User: Which surface of the target, a bacterial DUF7684 domain-containing protein, does this 75-residue minibinder cover?

Target sequence: MSDSVEYLHLEPGATPSPLDSRPFKAVVAVEADVSPQWQSLVSDWLVQSGCLYMMAWGQDCSSWDDSVDLANAKPFGLAGIPEDQFVMTTWHSDEPLAEVFWFSKHTASHPTVDLDRTLLLHISLKSQEQEFLRSYDEA

Starting binder: QTIKELILLIKVRIALEKGDFPKDPKEFLAFLEELKKEGYSKVVIFKIGSKYSKLLSRSQRDDFEKKVLEIINSN

The predicted pose of the binder on its target:
Amino acid sequence: MSDSVEYLHLEPGATPSPLDSRPFKAVVAVEADVSPQWQSLVSDWLVQSGCLYMMAWGQDCSSWDDSVDLANAKPFGLAGIPEDQFVMTTWHSDEPLAEVFWFSKHTASHPTVDLDRTLLLHISLKSQEQEFLRSYDEA
Amino acid sequence: QTIKELILLIKVRIALEKGDFPKDPKEFLAFLEELKKEGYSKVVIFKIGSKYSKLLSRSQRDDFEKKVLEIINSN
Repeated sequence: MSDSVEYLHLEPGATPSPLDSRPFKAVVAVEADVSPQWQSLVSDWLVQSGCLYMMAWGQDCSSWDDSVDLANAKPFGLAGIPEDQFVMTTWHSDEPLAEVFWFSKHTASHPTVDLDRTLLLHISLKSQEQEFLRSYDEA
Repeated sequence: QTIKELILLIKVRIALEKGDFPKDPKEFLAFLEELKKEGYSKVVIFKIGSKYSKLLSRSQRDDFEKKVLEIINSN
């Protein structure tokens, strides 16, 4: 009940559907080419939806780290980001996705907000929900 | 302030990705202390610490993250 995971498949270029605004952590698994403009749109959407910890894996994953940092700064201008609204970001190169799932379950925490909801955002041409959820459960 | 901090976040990301970082966590904590002395926000110090902690062994991460909290919470 207290911890949950959800899988969301998102094709490049698609408009993500609104989420409820409760805080969550996200594993963003990128398995397709994306435009910088669409990456920015998804990053803004993550922040606006309540993401407080984003873990990027896959194609050009370090650019997602930068994109989410920028998205986090936008709403606040020069005022700075409140302690309960800053977004932690990491990127995970050269390791299997299962290691990122483990990191999410056991290491990813926010200093001021308890994060008990996890989104597995899979950016790809083809959905792999059962594989992702099984791998997440076994990590 | 925001622009300066975003530039630092990007520079740190590039350095970490290239392997250009201290292997000893104590040396990285000293860098975070210097950032605090230079007036960088708690937010930026936490974000930088988080990016580095992922590079640590599973056994080292908890101790490192506690020490980051001590840095940002000391006045």

Advisor: The binder's helices lie across an aspartate-rich target helix, neighbouring strands and loops with exposed aromatic rings, and a second helix carrying more aromatics. All the structures and binding outcomes here are computed predictions, not measurements.

User: What does the swap Q1N do in the first trial?

Advisor: It ranks about the same as the parent sequence, meaning the best design so far, and is not kept. Neither glutamine nor the shorter asparagine holds a lasting contact with the target from this loop at the binder's tip.

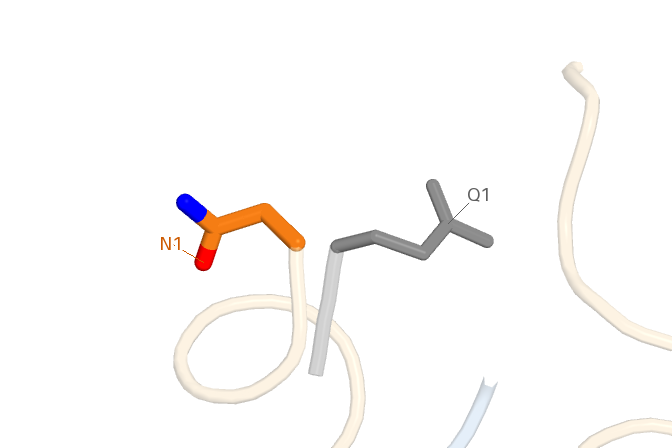
Q1N is shown with the old side chain gray and the new one orange; target residues, blue in close-ups, are too distant to appear. Throughout, dashed lines are the polar contacts of just the one model drawn; the description keeps to bonds found in a majority of the models.

User: What about V43P, in the binder's third helix?

Advisor: Predicted binding is essentially unchanged, so valine stays. Val43 rests against target Phe86, and proline keeps that contact while adding target Glu83. Either small nonpolar side chain seems adequate beside the ring.

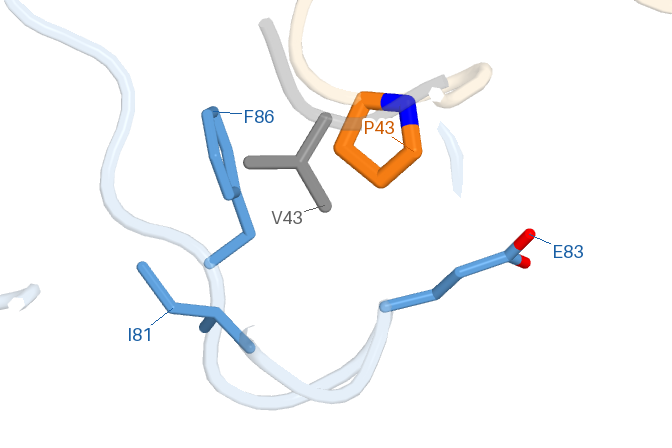
V43P is shown with target Ile81, Glu83 and Phe86.

User: And K47F, a turn further along?

Advisor: It is predicted to weaken binding greatly and is dropped. Binder Lys47 forms a salt bridge with target Asp69 and a hydrogen bond to the Val87 backbone. Phenylalanine lies against target Asp69, Phe86, Met88 and Thr89 but can make neither bond, probably leaving polar groups covered without a partner.

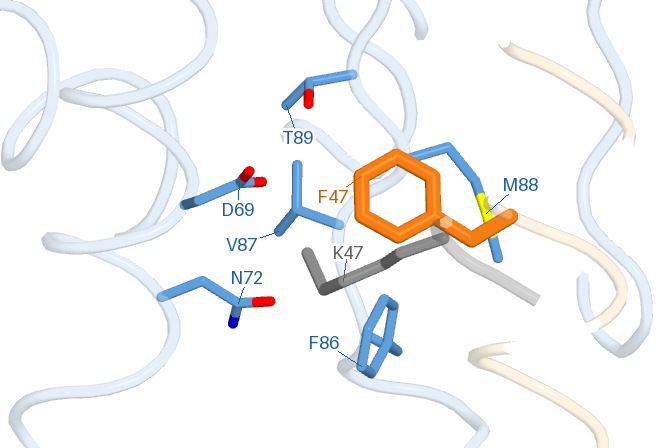
K47F is shown among target Asp69, Phe86, Val87, Met88 and Thr89.

User: How does R58Y fare, in the fourth helix?

Advisor: It comes out about level, and the parent sequence stands. Binder Arg58 pairs with target Glu99 and leans on Trp102, whereas tyrosine finds no consistent contact. That suggests the arginine's interactions contribute little.

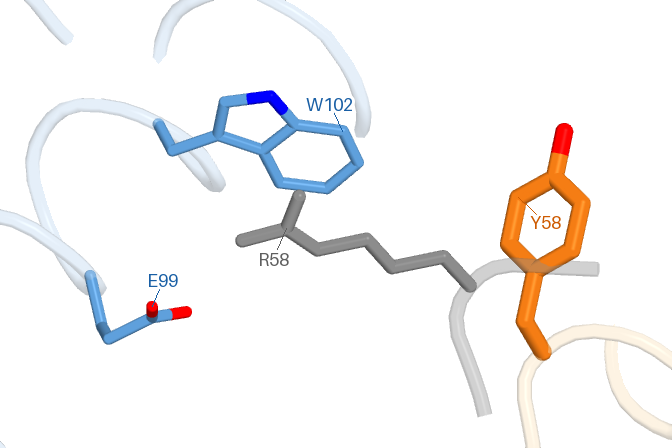
R58Y is shown near target Glu99 and Trp102.

User: What happens with R58F?

Advisor: The ranking again hardly moves, and the swap is left behind. Phenylalanine retains the contact with target Trp102 but has no charge to pair with Glu99.

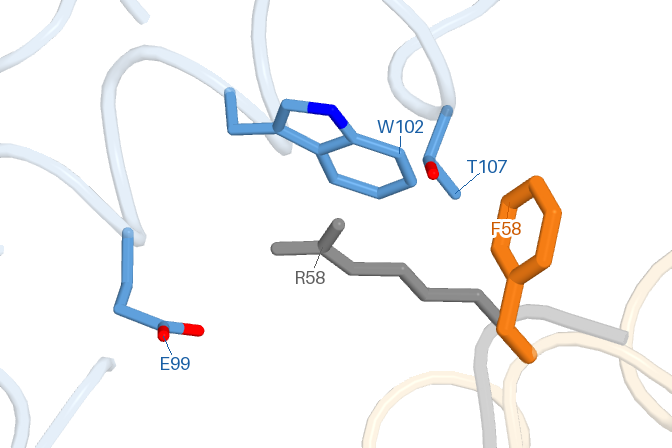
R58F is shown with target Glu99, Trp102 and Thr107.

User: What does L6F do in the first helix?

Advisor: It makes no clear difference to the prediction, so leucine remains. Binder Leu6 sits against target Leu70 and Ala73. The ring instead meets target Asp69 and Leu70, while binder Ile10 gains contact with target Asp66. The packing shifts without evident benefit.

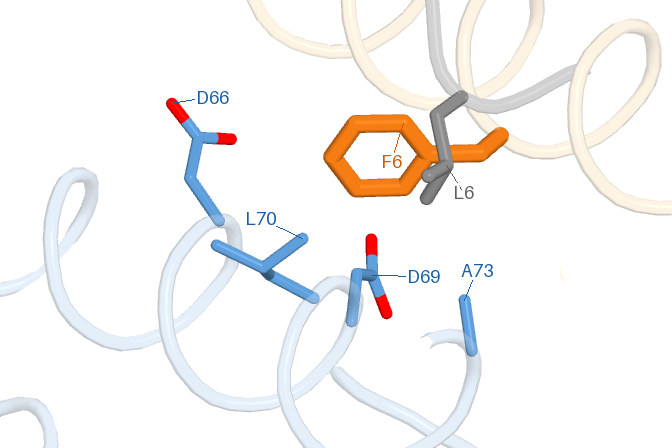
L6F is shown beside target Asp66, Asp69, Leu70 and Ala73.

User: And R58V?

Advisor: This ranks alongside the parent sequence, which keeps arginine. Valine still touches target Trp102 but loses the Glu99 salt bridge, and binder Ile10 again reaches target Asp66. The bridge appears dispensable, as is common for charge pairs exposed to water.

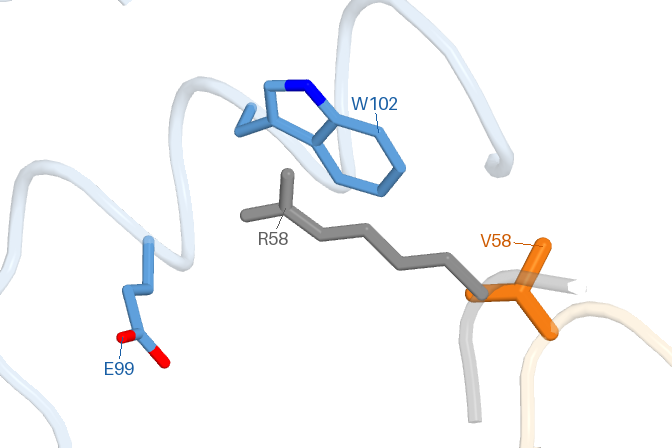
R58V is shown with target Glu99 and Trp102.

User: How does R13M turn out, in the first helix?

Advisor: It ranks far worse and is discarded. Binder Arg13 forms a salt bridge with target Asp66 and lies against Trp91. With methionine, the prediction cannot place the binder reliably, so new contacts cannot be read. Arginine's combination of charge and a flat group suited to aromatic rings plausibly anchors this helix.

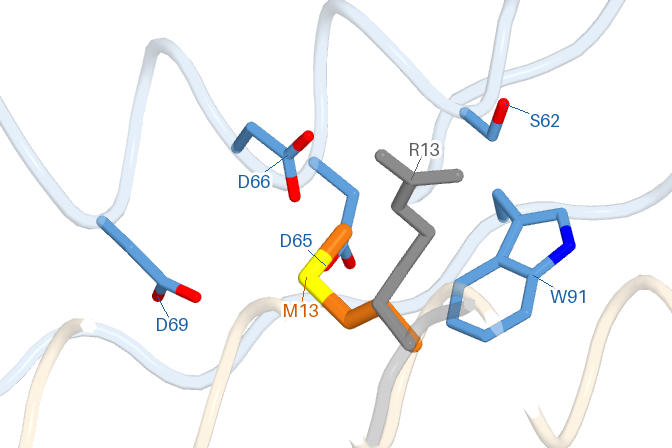
R13M, laid onto the earlier design's pose, is shown with target Asp65, Asp66, Asp69 and Trp91.

User: What about T2A, at the start of that helix?

Advisor: This swap is predicted to strengthen binding and enters the parent sequence. Binder Thr2 hydrogen-bonds to the backbone of target Gly77. Alanine nestles against target Ala73, Phe76 and Ile81, and its backbone bonds to those of Gly77 and Ala79.

Its neighbours join in: binder Gln1 and Ile3 make backbone hydrogen bonds with target Leu78 and Gly77 respectively, and Gln1 touches target Gly80. The smaller side chain probably lets the two main chains approach. That apparently outweighs losing the links from binder Arg58 and Arg61 to target Glu99 and Phe103.

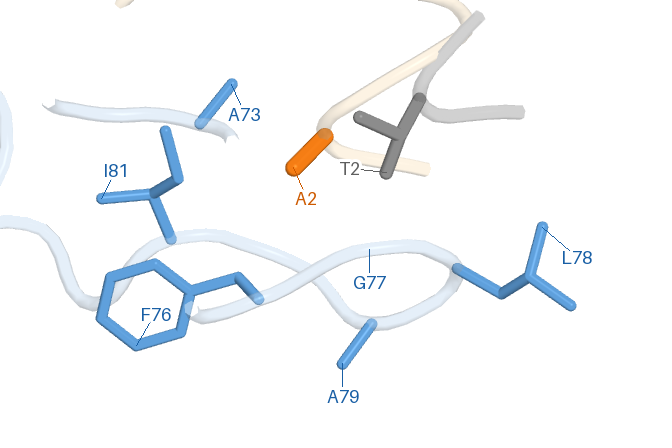
T2A is shown with target Ala73, Phe76, Gly77, Ala79 and Ile81.

User: How does I10N compare with this parent sequence?

Advisor: It comes out behind and is not carried forward. Ile10, in the binder's first helix, rests on target Asp66, which asparagine only grazes. New contacts from binder Arg13 to target Asp65 and binder Lys54 to target Trp91 do not compensate. Asparagine may pack less well, and it generally favors helices less.

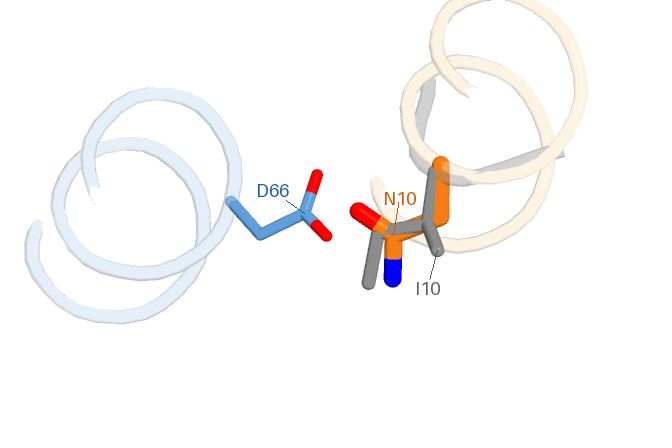
I10N is shown beside target Asp66.

User: What is the result of V43M?

Advisor: It roughly ties, leaving valine in place. Binder Val43 now touches target Glu83 and Phe86. The longer methionine also reaches target Pro111, while binder Ile10 loses target Asp66. Extra reach brings no apparent advantage here.

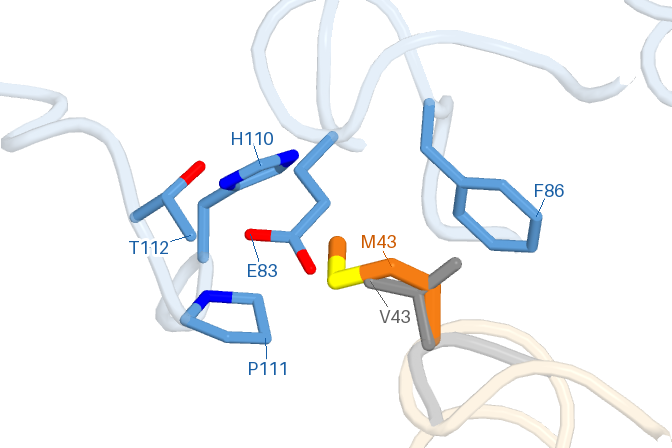
V43M is shown with target Glu83, Phe86 and Pro111.

User: And A2V?

Advisor: It ranks worse, so alanine stays. Valine touches target Ala73 and the loop from Gly77 to Gly80, but gives up Phe76 and Ile81. The backbone hydrogen bonds from the binder's first three residues also disappear. Valine, like threonine, branches close to the main chain and probably holds the target loop away.

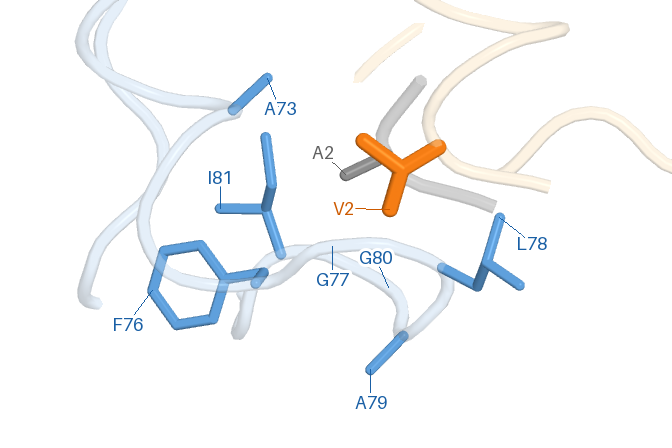
A2V is shown with target Ala73 and Phe76 through Ile81.

User: What does I10Y do?

Advisor: Tyrosine is predicted to weaken binding and is set aside. It contacts target Asp66 as isoleucine does, and binder Arg58 regains its bridge to target Glu99, so the contacts do not explain the decline.

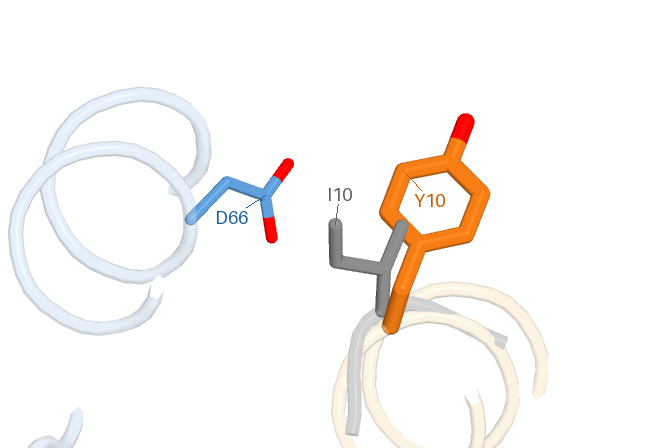
I10Y is shown next to target Asp66.

User: What about L16Y, further along the first helix?

Advisor: That trial comes out behind, and leucine is retained. Both side chains lie against target Trp91, though with tyrosine binder Ile10 loses target Asp66. The larger, more polar ring may fit less comfortably, but the contacts leave the cause uncertain.

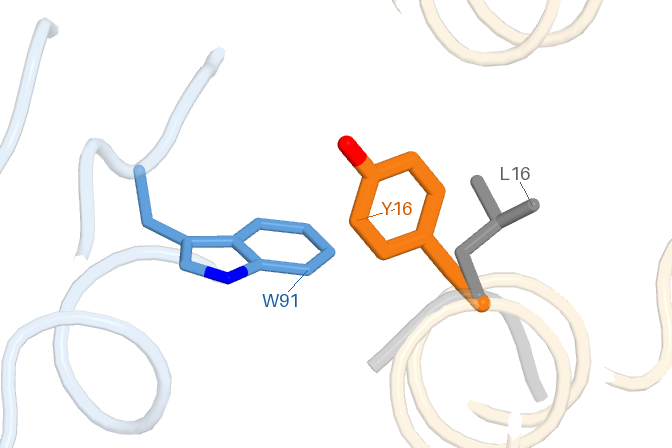
L16Y is shown with target Trp91.

User: How does L6M fare?

Advisor: It ranks far worse and is not adopted. Binder Leu6 now touches target Asp69, Leu70 and Ala73, and methionine misses Ala73. Binder Ala2 also loses that residue, and binder Gln1 releases target Leu78 and Gly80, although binder Ser50, Lys51 and Arg58 gain polar contacts.

Phenylalanine loses target Ala73 harmlessly in the starting design, so that loss alone is an unlikely explanation. Methionine may instead disturb the close fit of the binder's tip that comes with T2A.

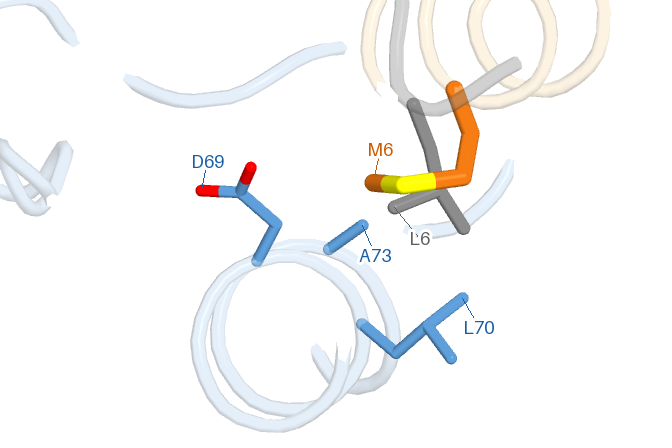
L6M is shown with target Asp69, Leu70 and Ala73.

User: What happens with S50Q, in the third helix?

Advisor: It comes out ahead in the prediction and joins the parent sequence. Binder Ser50 only brushes target Met88. Glutamine lies against target Tyr53 and hydrogen-bonds to both it and the Ser109 backbone, so its longer reach and amide group seem to bridge a gap that serine cannot.

Binder Lys47, Arg58 and Arg61 also gain contacts with target Val87, Glu99 and Phe103 respectively, while binder Ile10 leaves target Asp66.

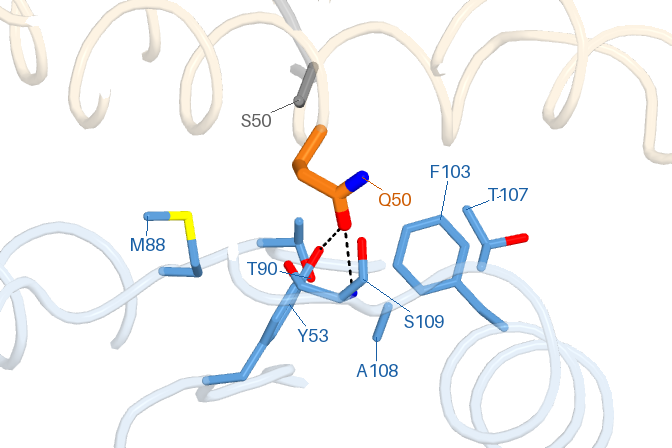
S50Q is shown with target Tyr53, Met88, Phe103 and Ser109.

User: What does Q1N do on this background?

Advisor: It ranks about the same, so glutamine stays. Binder Gln1 now makes backbone hydrogen bonds with target Leu78 and Ala79 and touches Gly80. Asparagine merely rests on target Leu78, suggesting that the first residue's bonds are not essential.

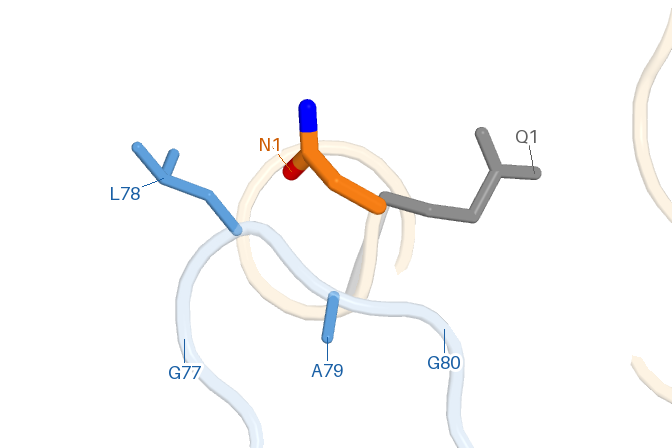
Q1N is shown with target Gly77, Leu78, Ala79 and Gly80.

User: Which design is best overall?

Advisor: The one carrying T2A+S50Q, which ranks far better than the start and has a confidently predicted interface.

Final binder: QAIKELILLIKVRIALEKGDFPKDPKEFLAFLEELKKEGYSKVVIFKIGQKYSKLLSRSQRDDFEKKVLEIINSN

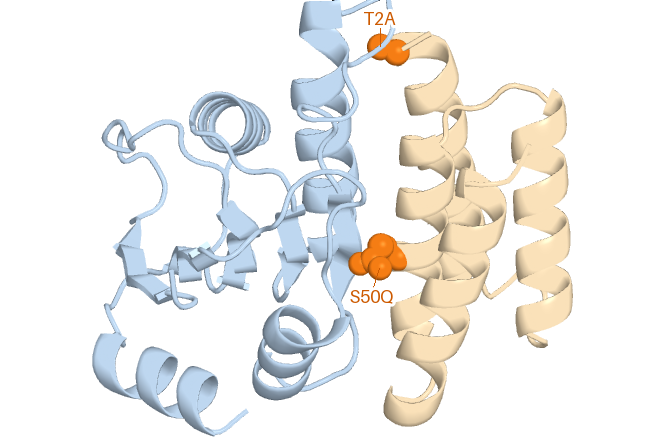
The final complex is shown with the target pale blue, the binder pale orange and the side chains changed by T2A+S50Q as orange spheres.

User: So what does this target want from a binder?

Advisor: The predictions favor positive side chains facing its acidic helix: binder Arg13 at target Asp66, and binder Lys47 at target Asp69. The nonpolar replacement tried at each carries a large predicted cost.

They also favor a small alanine at binder position 2, where the backbone meets the target's Gly77 loop, and a long polar glutamine at position 50, reaching target Tyr53 and Ser109. Along the binder's first helix, the aliphatic Leu6, Ile10 and Leu16 are worth keeping.

In the binder, the predictions argue against branched residues at position 2, methionine at 6, asparagine or tyrosine at 10, and tyrosine at 16. Positions 1, 43 and 58 tolerate the swaps tried but gain nothing from them.